# Nanobody substitutions against an unannotated Actinomycetes protein

The target is an unannotated protein from Actinomycetes, possibly a single domain of it.

Target sequence: MANRYDLLQRLATALSRPGVDGVLGTPDIIDDLALLGCLEGKLVVGSLNRGGLRGASFEMDDRITGYDINGIVRDRLDFAKMLNRVNLSDAGTSNMLEISQKAVNEAAAAKLPIMLEPFMSEWVDGKIRNDLSTDAVINSISIANGLGNSSAYTWMKLPVVENMARVMESTTLPTLLLGGDPVGDQDDAYASWEKALELPGVRGLVVGRSLLYPQDGNVGAAIDTAVKLVHG

Starting nanobody binder, numbered sequentially: EVQLVESGGGLVQPGGSLRLSCAASGYTFSNIPMGWYRQAPGKGREFVAAILSEDLLNYADSVKGRFTISRDNSKNTVYLQMNSLRAEDTAVYYCAALSYDRGSRHYWGQGTQVTVSS

Modelled complex:
Amino acid sequence: MANRYDLLQRLATALSRPGVDGVLGTPDIIDDLALLGCLEGKLVVGSLNRGGLRGASFEMDDRITGYDINGIVRDRLDFAKMLNRVNLSDAGTSNMLEISQKAVNEAAAAKLPIMLEPFMSEWVDGKIRNDLSTDAVINSISIANGLGNSSAYTWMKLPVVENMARVMESTTLPTLLLGGDPVGDQDDAYASWEKALELPGVRGLVVGRSLLYPQDGNVGAAIDTAVKLVHG
Amino acid sequence: EVQLVESGGGLVQPGGSLRLSCAASGYTFSNIPMGWYRQAPGKGREFVAAILSEDLLNYADSVKGRFTISRDNSKNTVYLQMNSLRAEDTAVYYCAALSYDRGSRHYWGQGTQVTVSS
Repeated sequence: MANRYDLLQRLATALSRPGVDGVLGTPDIIDDLALLGCLEGKLVVGSLNRGGLRGASFEMDDRITGYDINGIVRDRLDFAKMLNRVNLSDAGTSNMLEISQKAVNEAAAAKLPIMLEPFMSEWVDGKIRNDLSTDAVINSISIANGLGNSSAYTWMKLPVVENMARVMESTTLPTLLLGGDPVGDQDDAYASWEKALELPGVRGLVVGRSLLYPQDGNVGAAIDTAVKLVHG
Repeated sequence: EVQLVESGGGLVQPGGSLRLSCAASGYTFSNIPMGWYRQAPGKGREFVAAILSEDLLNYADSVKGRFTISRDNSKNTVYLQMNSLRAEDTAVYYCAALSYDRGSRHYWGQGTQVTVSS
């Protein structure tokens, strides 16, 4: 993401592919894509918190610094999204959970879907590390599921982990799979997503860098492959 | 100061053609995404076409096959060739540019009127 025009071109290419349902971003990306006509007929997900100050001392006390729910509604976006990094030994976690609960309630009052992306996280050498063990993902879901007065508008955004079937047994909320940064080659990622997409409750993918920056440079082909996994 | 100036609008009969120009000044626009919007009376502003790079063009469904966006970087100018015009194409046409220069990030021209009428 060092070259903004390159990123916009990759996003526009991805959004042009038949079967791509939408995009998730911060206001700056969404505004640029809107100006360029890339959002017509697409679901648009506005990010409420950034977590994007990577390495900041307050990453566990992440606040609403992007869209807020009123802004999502005013701009007629389709979903809100919130990252929830949880560390039960970090004092910032209680503040983040309270802010997340309020966002869930505001979204439900507006009949607006909100996507929660929970992780059990820790500080390792001054950087955040997410615990991607099956048990940790289940724990993160248990915490996020309990946020707010109602789950009627709440979706999950979850990583694919070992024993994903057990993870999906731990929630009844509709779920999208995140891609994360790739480990191994791209075919391993596709196989992992294909298997997880068969599980009840899994409704699709939200994938970034591994499809926007494929090893062969062909964004369109990478997107088409992912679309086929999701839609058929 | 960045300025976008549209020209080439006018009155034309259905089935006719017009070529709109958007001349840019106060800024180097090579490789900058640019586009065209239009606004008909009593309606909101609607996307028409954008050029993100030489190889990446985007069009609204209502104009595909009839309108062509292009650019001449040596003249800092973006064009909209409008063919097979219909009454529904009657609107004020605005040029827009995406720039990271100081001030506004999205720049708009003043608009040029296109009227398609018998």

All structures and binding effects here are computed predictions that experiments would have to confirm.

## Trial 1: R105F

R105F: keep or toss, binding-wise?

Result: Predicted binding is about the same, so the starting design stays. In the binder's CDR3, R105 forms a salt bridge with target D32 and hydrogen-bonds to the backbone of target D28. Phenylalanine makes no lasting contact. Elsewhere some contacts fade and others appear, including binder L98 against target L36, which may compensate.

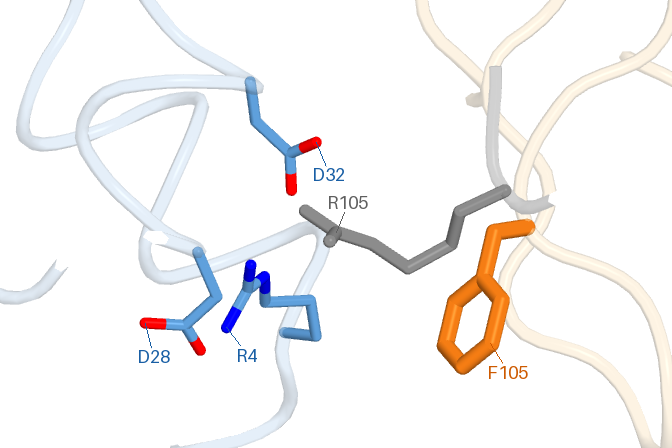
R105F near target R4, D28 and D32, with the old side chain gray, the new one orange and target residues blue. Only one of the repeated predictions is pictured each time, with dashes for its possible hydrogen bonds; the description keeps to bonds found in a majority of the models.

## Trial 2: L52N

Does L52N strengthen the binder's hold on the target?

Result: No, predicted binding is far weaker, and the substitution is dropped. Binder L52, in CDR2, rests against target L36 and makes a backbone hydrogen bond to target Q9. The variant cannot be placed reliably, so its contacts are unknown. Polar asparagine is probably a poor partner for the target's leucine.

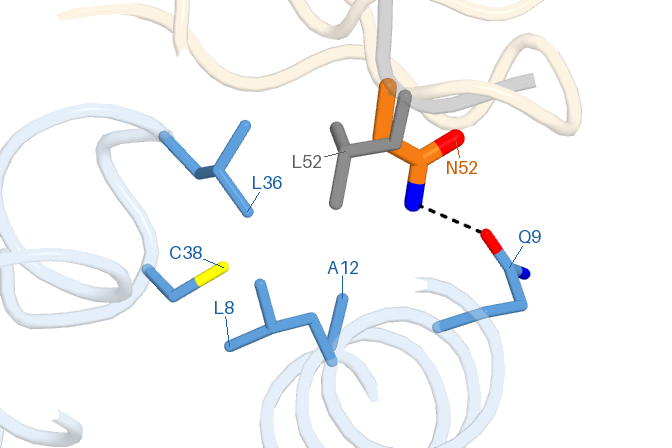
L52N beside target L8, Q9, A12 and L36.

## Trial 3: L52I

In brief, what is the expected effect of L52I on binding?

Result: It is expected to enhance binding, and this becomes the best design so far. Isoleucine keeps the hydrophobic contact with target L36 but loses the backbone hydrogen bond to target Q9. The contacts alone do not explain the gain, though branching nearer the backbone may fit this spot better.

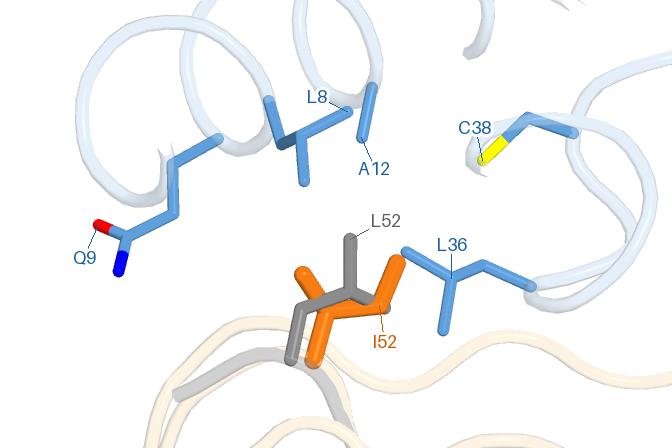
L52I beside target L8, Q9, A12 and L36.

## Trial 4: P33A

Does the P33A variant lose affinity for the target?

Result: No, it gains predicted affinity, so P33A joins L52I in the best design so far. The CDR1 proline touches target Y5 and L36, while alanine touches only L36. However, the backbones of binder I32 and I52 now hydrogen-bond to target Y5, and binder R105 no longer sits near the like charge of target R4. Removing proline's rigid ring may let the loops settle more favorably.

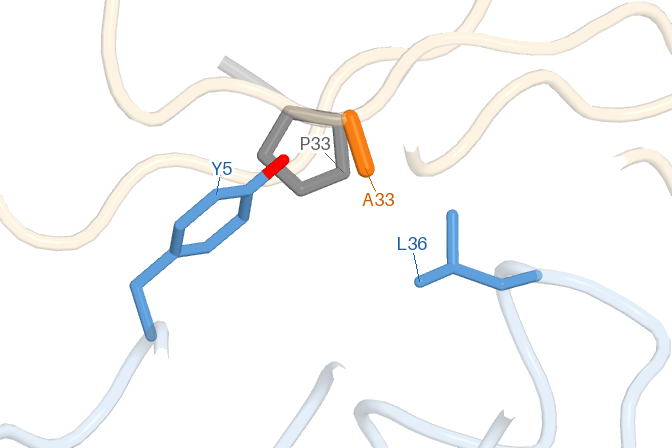
P33A beside target Y5 and L36.

## Trial 5: R102P

With R102P, does the binder become less sticky toward the target?

Result: Yes, it is predicted to be less sticky, and R102 stays. Neither residue has a steady target contact at this CDR3 position. Yet binder L98 loses target L8, binder Y100 stops resting on target D32, and binder I32 loses its hydrogen bond to target Y5. Proline may act indirectly by reshaping the loop.

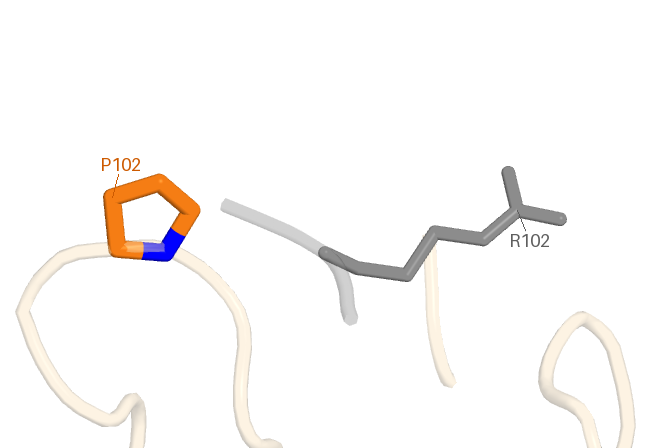
R102P, with the old binder laid onto the new pose and no target residue close enough to draw.

## Trial 6: S99D

S99D: keep or toss?

Result: Toss; predicted binding worsens. Neither serine nor aspartate holds a contact with the target from this CDR3 position. Binder S104 gains hydrogen bonds to target R4 and D32, but binder Y100 loses its contact with that arginine and its hydrogen bond to that aspartate. The added charge may rearrange the loop unfavorably.

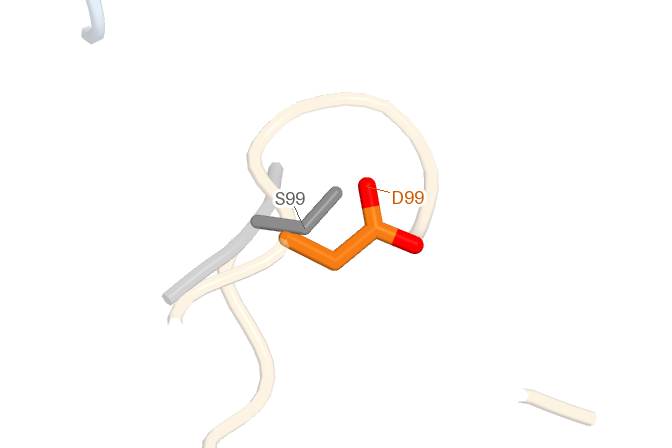
S99D, with no target residue close enough to draw.

## Trial 7: L98P

Does L98P tighten the binder's grip?

Result: No, computed binding gets much weaker, and leucine stays. From CDR3, binder L98 reaches target L8, D32, L35 and L36, a largely hydrophobic patch. No trustworthy pose emerges with proline, which probably cannot cover that patch and may also distort the backbone.

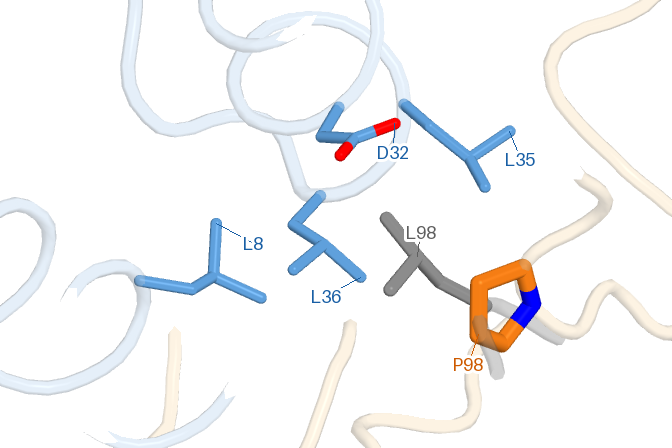
L98P laid onto the earlier design's pose, near target L8, D32, L35 and L36.

## Trial 8: N31R

What should we expect N31R to do to binding?

Result: It is expected to diminish binding and is discarded. Binder N31, in CDR1, lies against target Y5, which arginine only grazes. Binder Y100 also loses its contacts with target R4 and D32, so the cost may come from disturbing CDR3.

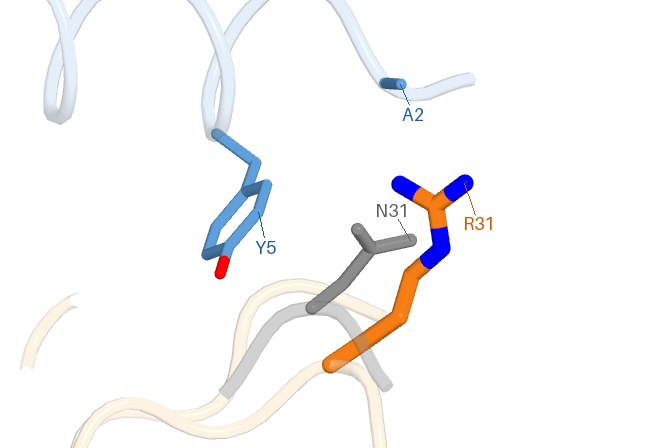
N31R near target A2 and Y5.

## Trial 9: N58F

Does the N58F variant give up affinity?

Result: Yes, much predicted affinity is lost, so asparagine stays. Binder N58, in CDR2, hydrogen-bonds to the backbone of target L36. The variant's position on the target is too uncertain to read, but phenylalanine's side chain cannot make that bond and may be too bulky here.

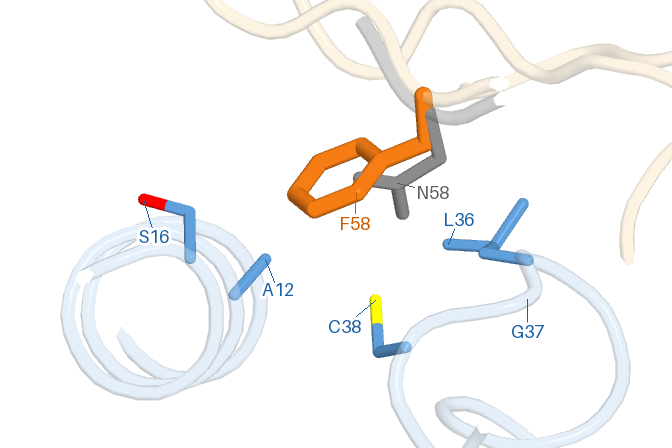
N58F laid onto the earlier design's pose, near target A12, S16, L36, G37 and C38.

## Trial 10: L98N

Does L98N make the binder less sticky?

Result: Yes, far less sticky in the prediction, and it is set aside. Asparagine hydrogen-bonds to target D32 and still touches target L35, but lacks leucine's contacts with target L8 and L36. The binder shifts, and its framework Y37 loses a hydrogen bond to the backbone of target L35. Together with L98P, this suggests that leucine's hydrophobic reach anchors the interface.

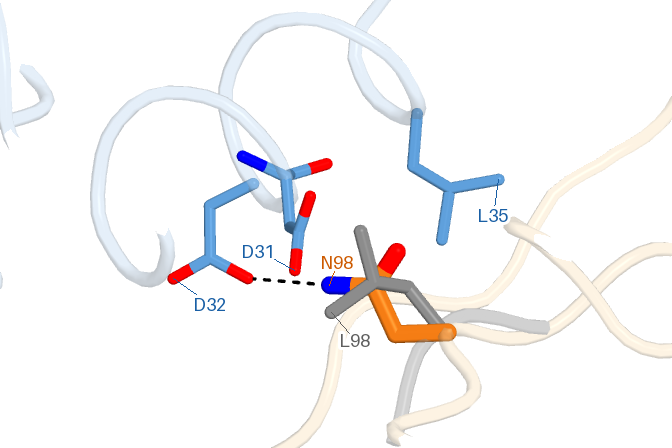
L98N near target D31, D32 and L35, with the old binder laid onto the new pose.

## Trial 11: H106R

H106R: a keeper, or one to toss?

Result: Toss; modelled binding worsens. Binder H106, in CDR3, lies against target D31 and L35 and hydrogen-bonds to target D32. Arginine keeps the first two contacts and turns that bond into a salt bridge. However, binder R105 stops lying against the same aspartate, and binder L98 loses target L8. Adjacent arginines may crowd each other despite the attractive charge pairing.

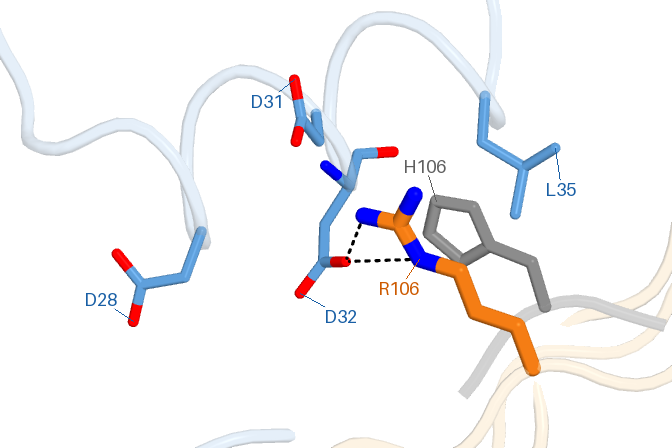
H106R near target D28, D31, D32 and L35.

## Trial 12: L56H

Does L56H strengthen the hold on the target?

Result: No, predicted binding gets weaker, and L56 is retained. This CDR2 leucine covers target A12 and T13, whereas histidine reaches only A12, which binder I52 now also touches. A flat, more polar ring probably suits these small helical side chains less well.

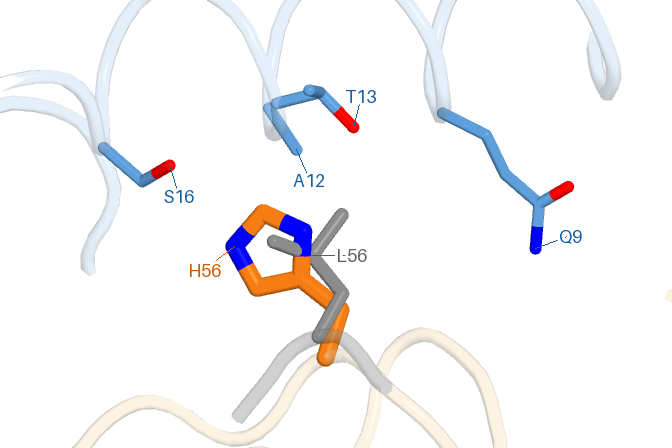
L56H near target Q9, A12, T13 and S16.

## Trial 13: N58T

What is the short forecast for N58T?

Result: It is expected to diminish binding and is not carried forward. Threonine preserves asparagine's hydrogen bond to the backbone of target L36 and adds contact with target G37. Meanwhile, binder R105 loses its salt bridge to target D32, and binder L98 loses target L8. Keeping the local bond is apparently not enough, perhaps because the branched side chain nudges the rest of the interface.

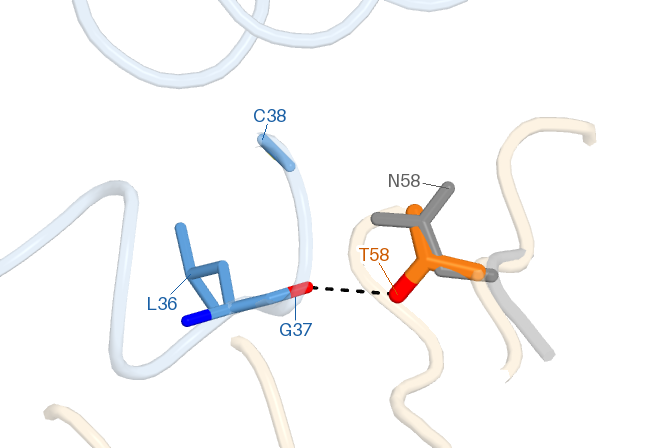
N58T beside target L36, G37 and C38.

## Trial 14: A50L

Does the A50L variant lose affinity?

Result: Yes, the predicted loss is large, and alanine stays. Binder A50, in CDR2, sits directly against target L36. With leucine, no dependable binding arrangement appears. Both residues are hydrophobic, so the likely problem is a lack of room.

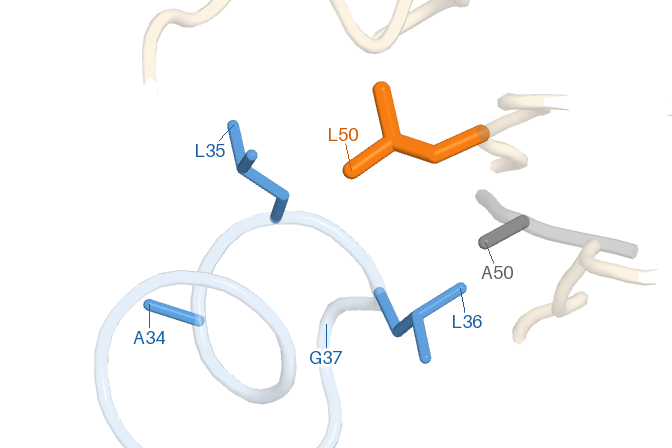
A50L near target A34, L35, L36 and G37.

## Trial 15: N31W

With N31W, does the binder become less sticky?

Result: No, it is predicted to be about equally sticky, and the best design so far stands. Tryptophan gives up asparagine's contact with target Y5, and the backbones of binder I32 and I52 lose their hydrogen bonds to that tyrosine. Binder I32 leans against it instead, while binder S104 hydrogen-bonds to target D32. These exchanges may balance, suggesting that the asparagine's contact is dispensable.

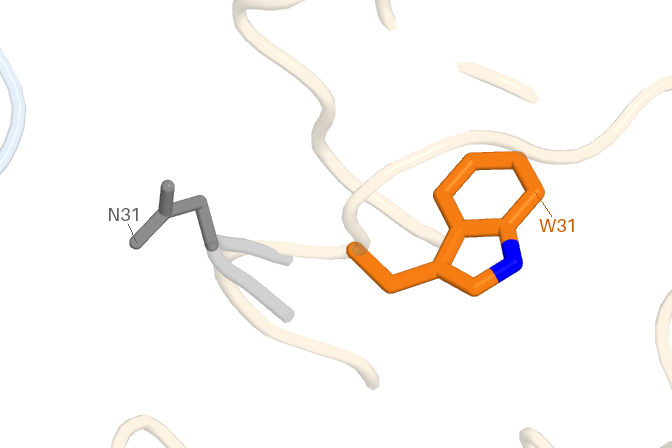
N31W, with the old binder laid onto the new pose and no target residue close enough to draw.

## Trial 16: I32Y

I32Y: keep or toss?

Result: Toss; predicted binding worsens. Binder I32, in CDR1, hydrogen-bonds to target Y5 through its backbone, while the replacement only brushes that residue. Binder R105 also stops lying against target D32. The larger side chain may move the loop out of position.

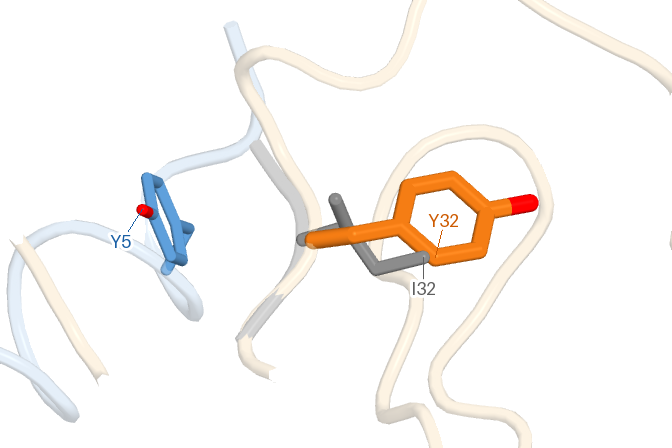
I32Y near target Y5.

## Trial 17: A33M

Does A33M strengthen the binder's hold?

Result: No, predicted binding stays roughly where it was, and alanine is kept. Alanine touches only target L36, while methionine also reaches target Y5, L8 and Q9. In exchange, binder I32 and I52 lose their backbone hydrogen bonds to target Y5, and binder L56 loses target T13. There seems to be room here, but filling it brings no net gain.

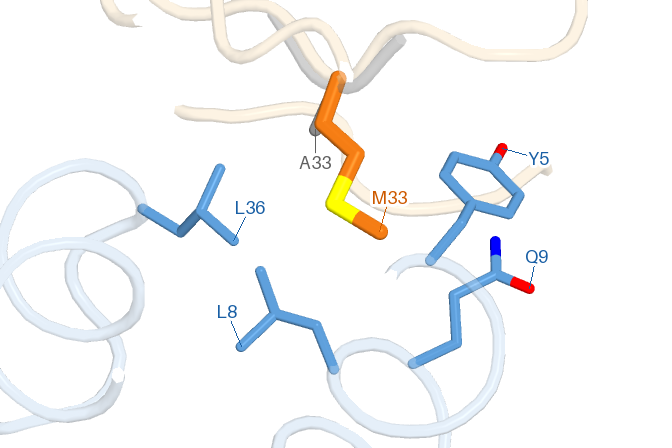
A33M beside target Y5, L8, Q9 and L36.

## What this target wants from a binder

The best design overall carries P33A+L52I. It is predicted to bind far better than the start, with moderate confidence in the modelled interface.

Final sequence: EVQLVESGGGLVQPGGSLRLSCAASGYTFSNIAMGWYRQAPGKGREFVAAIISEDLLNYADSVKGRFTISRDNSKNTVYLQMNSLRAEDTAVYYCAALSYDRGSRHYWGQGTQVTVSS

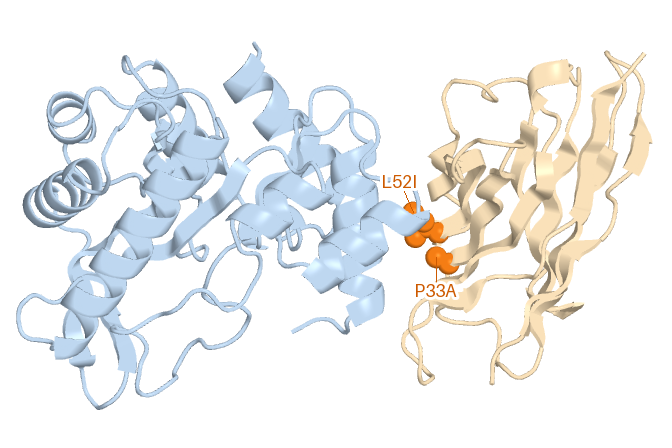
The final complex, with the target pale blue, the binder pale orange and the substituted side chains as orange spheres.

The predictions favor well-fitted hydrophobic cover for target L8, L35 and L36. On the binder, that means leucine at 98, isoleucine at 52, a small alanine at 50, and alanine or methionine over proline at 33. The binder's framework residues Y37, F47 and W108 also meet this patch, though none is varied here. Nearby, binder L56 suits target A12 and T13.

Around that patch, the predictions favor binder N58 bonding to the backbone of target L36, I32 by target Y5, and H106 at target D32. Binder Y100, also unvaried, meets target R4, Y5 and D32. Binder R105 pairs with that aspartate too, although phenylalanine does about as well in the starting design.

They disfavor polar replacements at binder positions 52, 56 and 98, extra bulk at 32, 50 and 58, and threonine at 58. Proline at 98 or 102, aspartate at 99 and arginine at 31 or 106 are also best avoided. A new salt bridge or a wider set of contacts does not by itself improve predicted binding.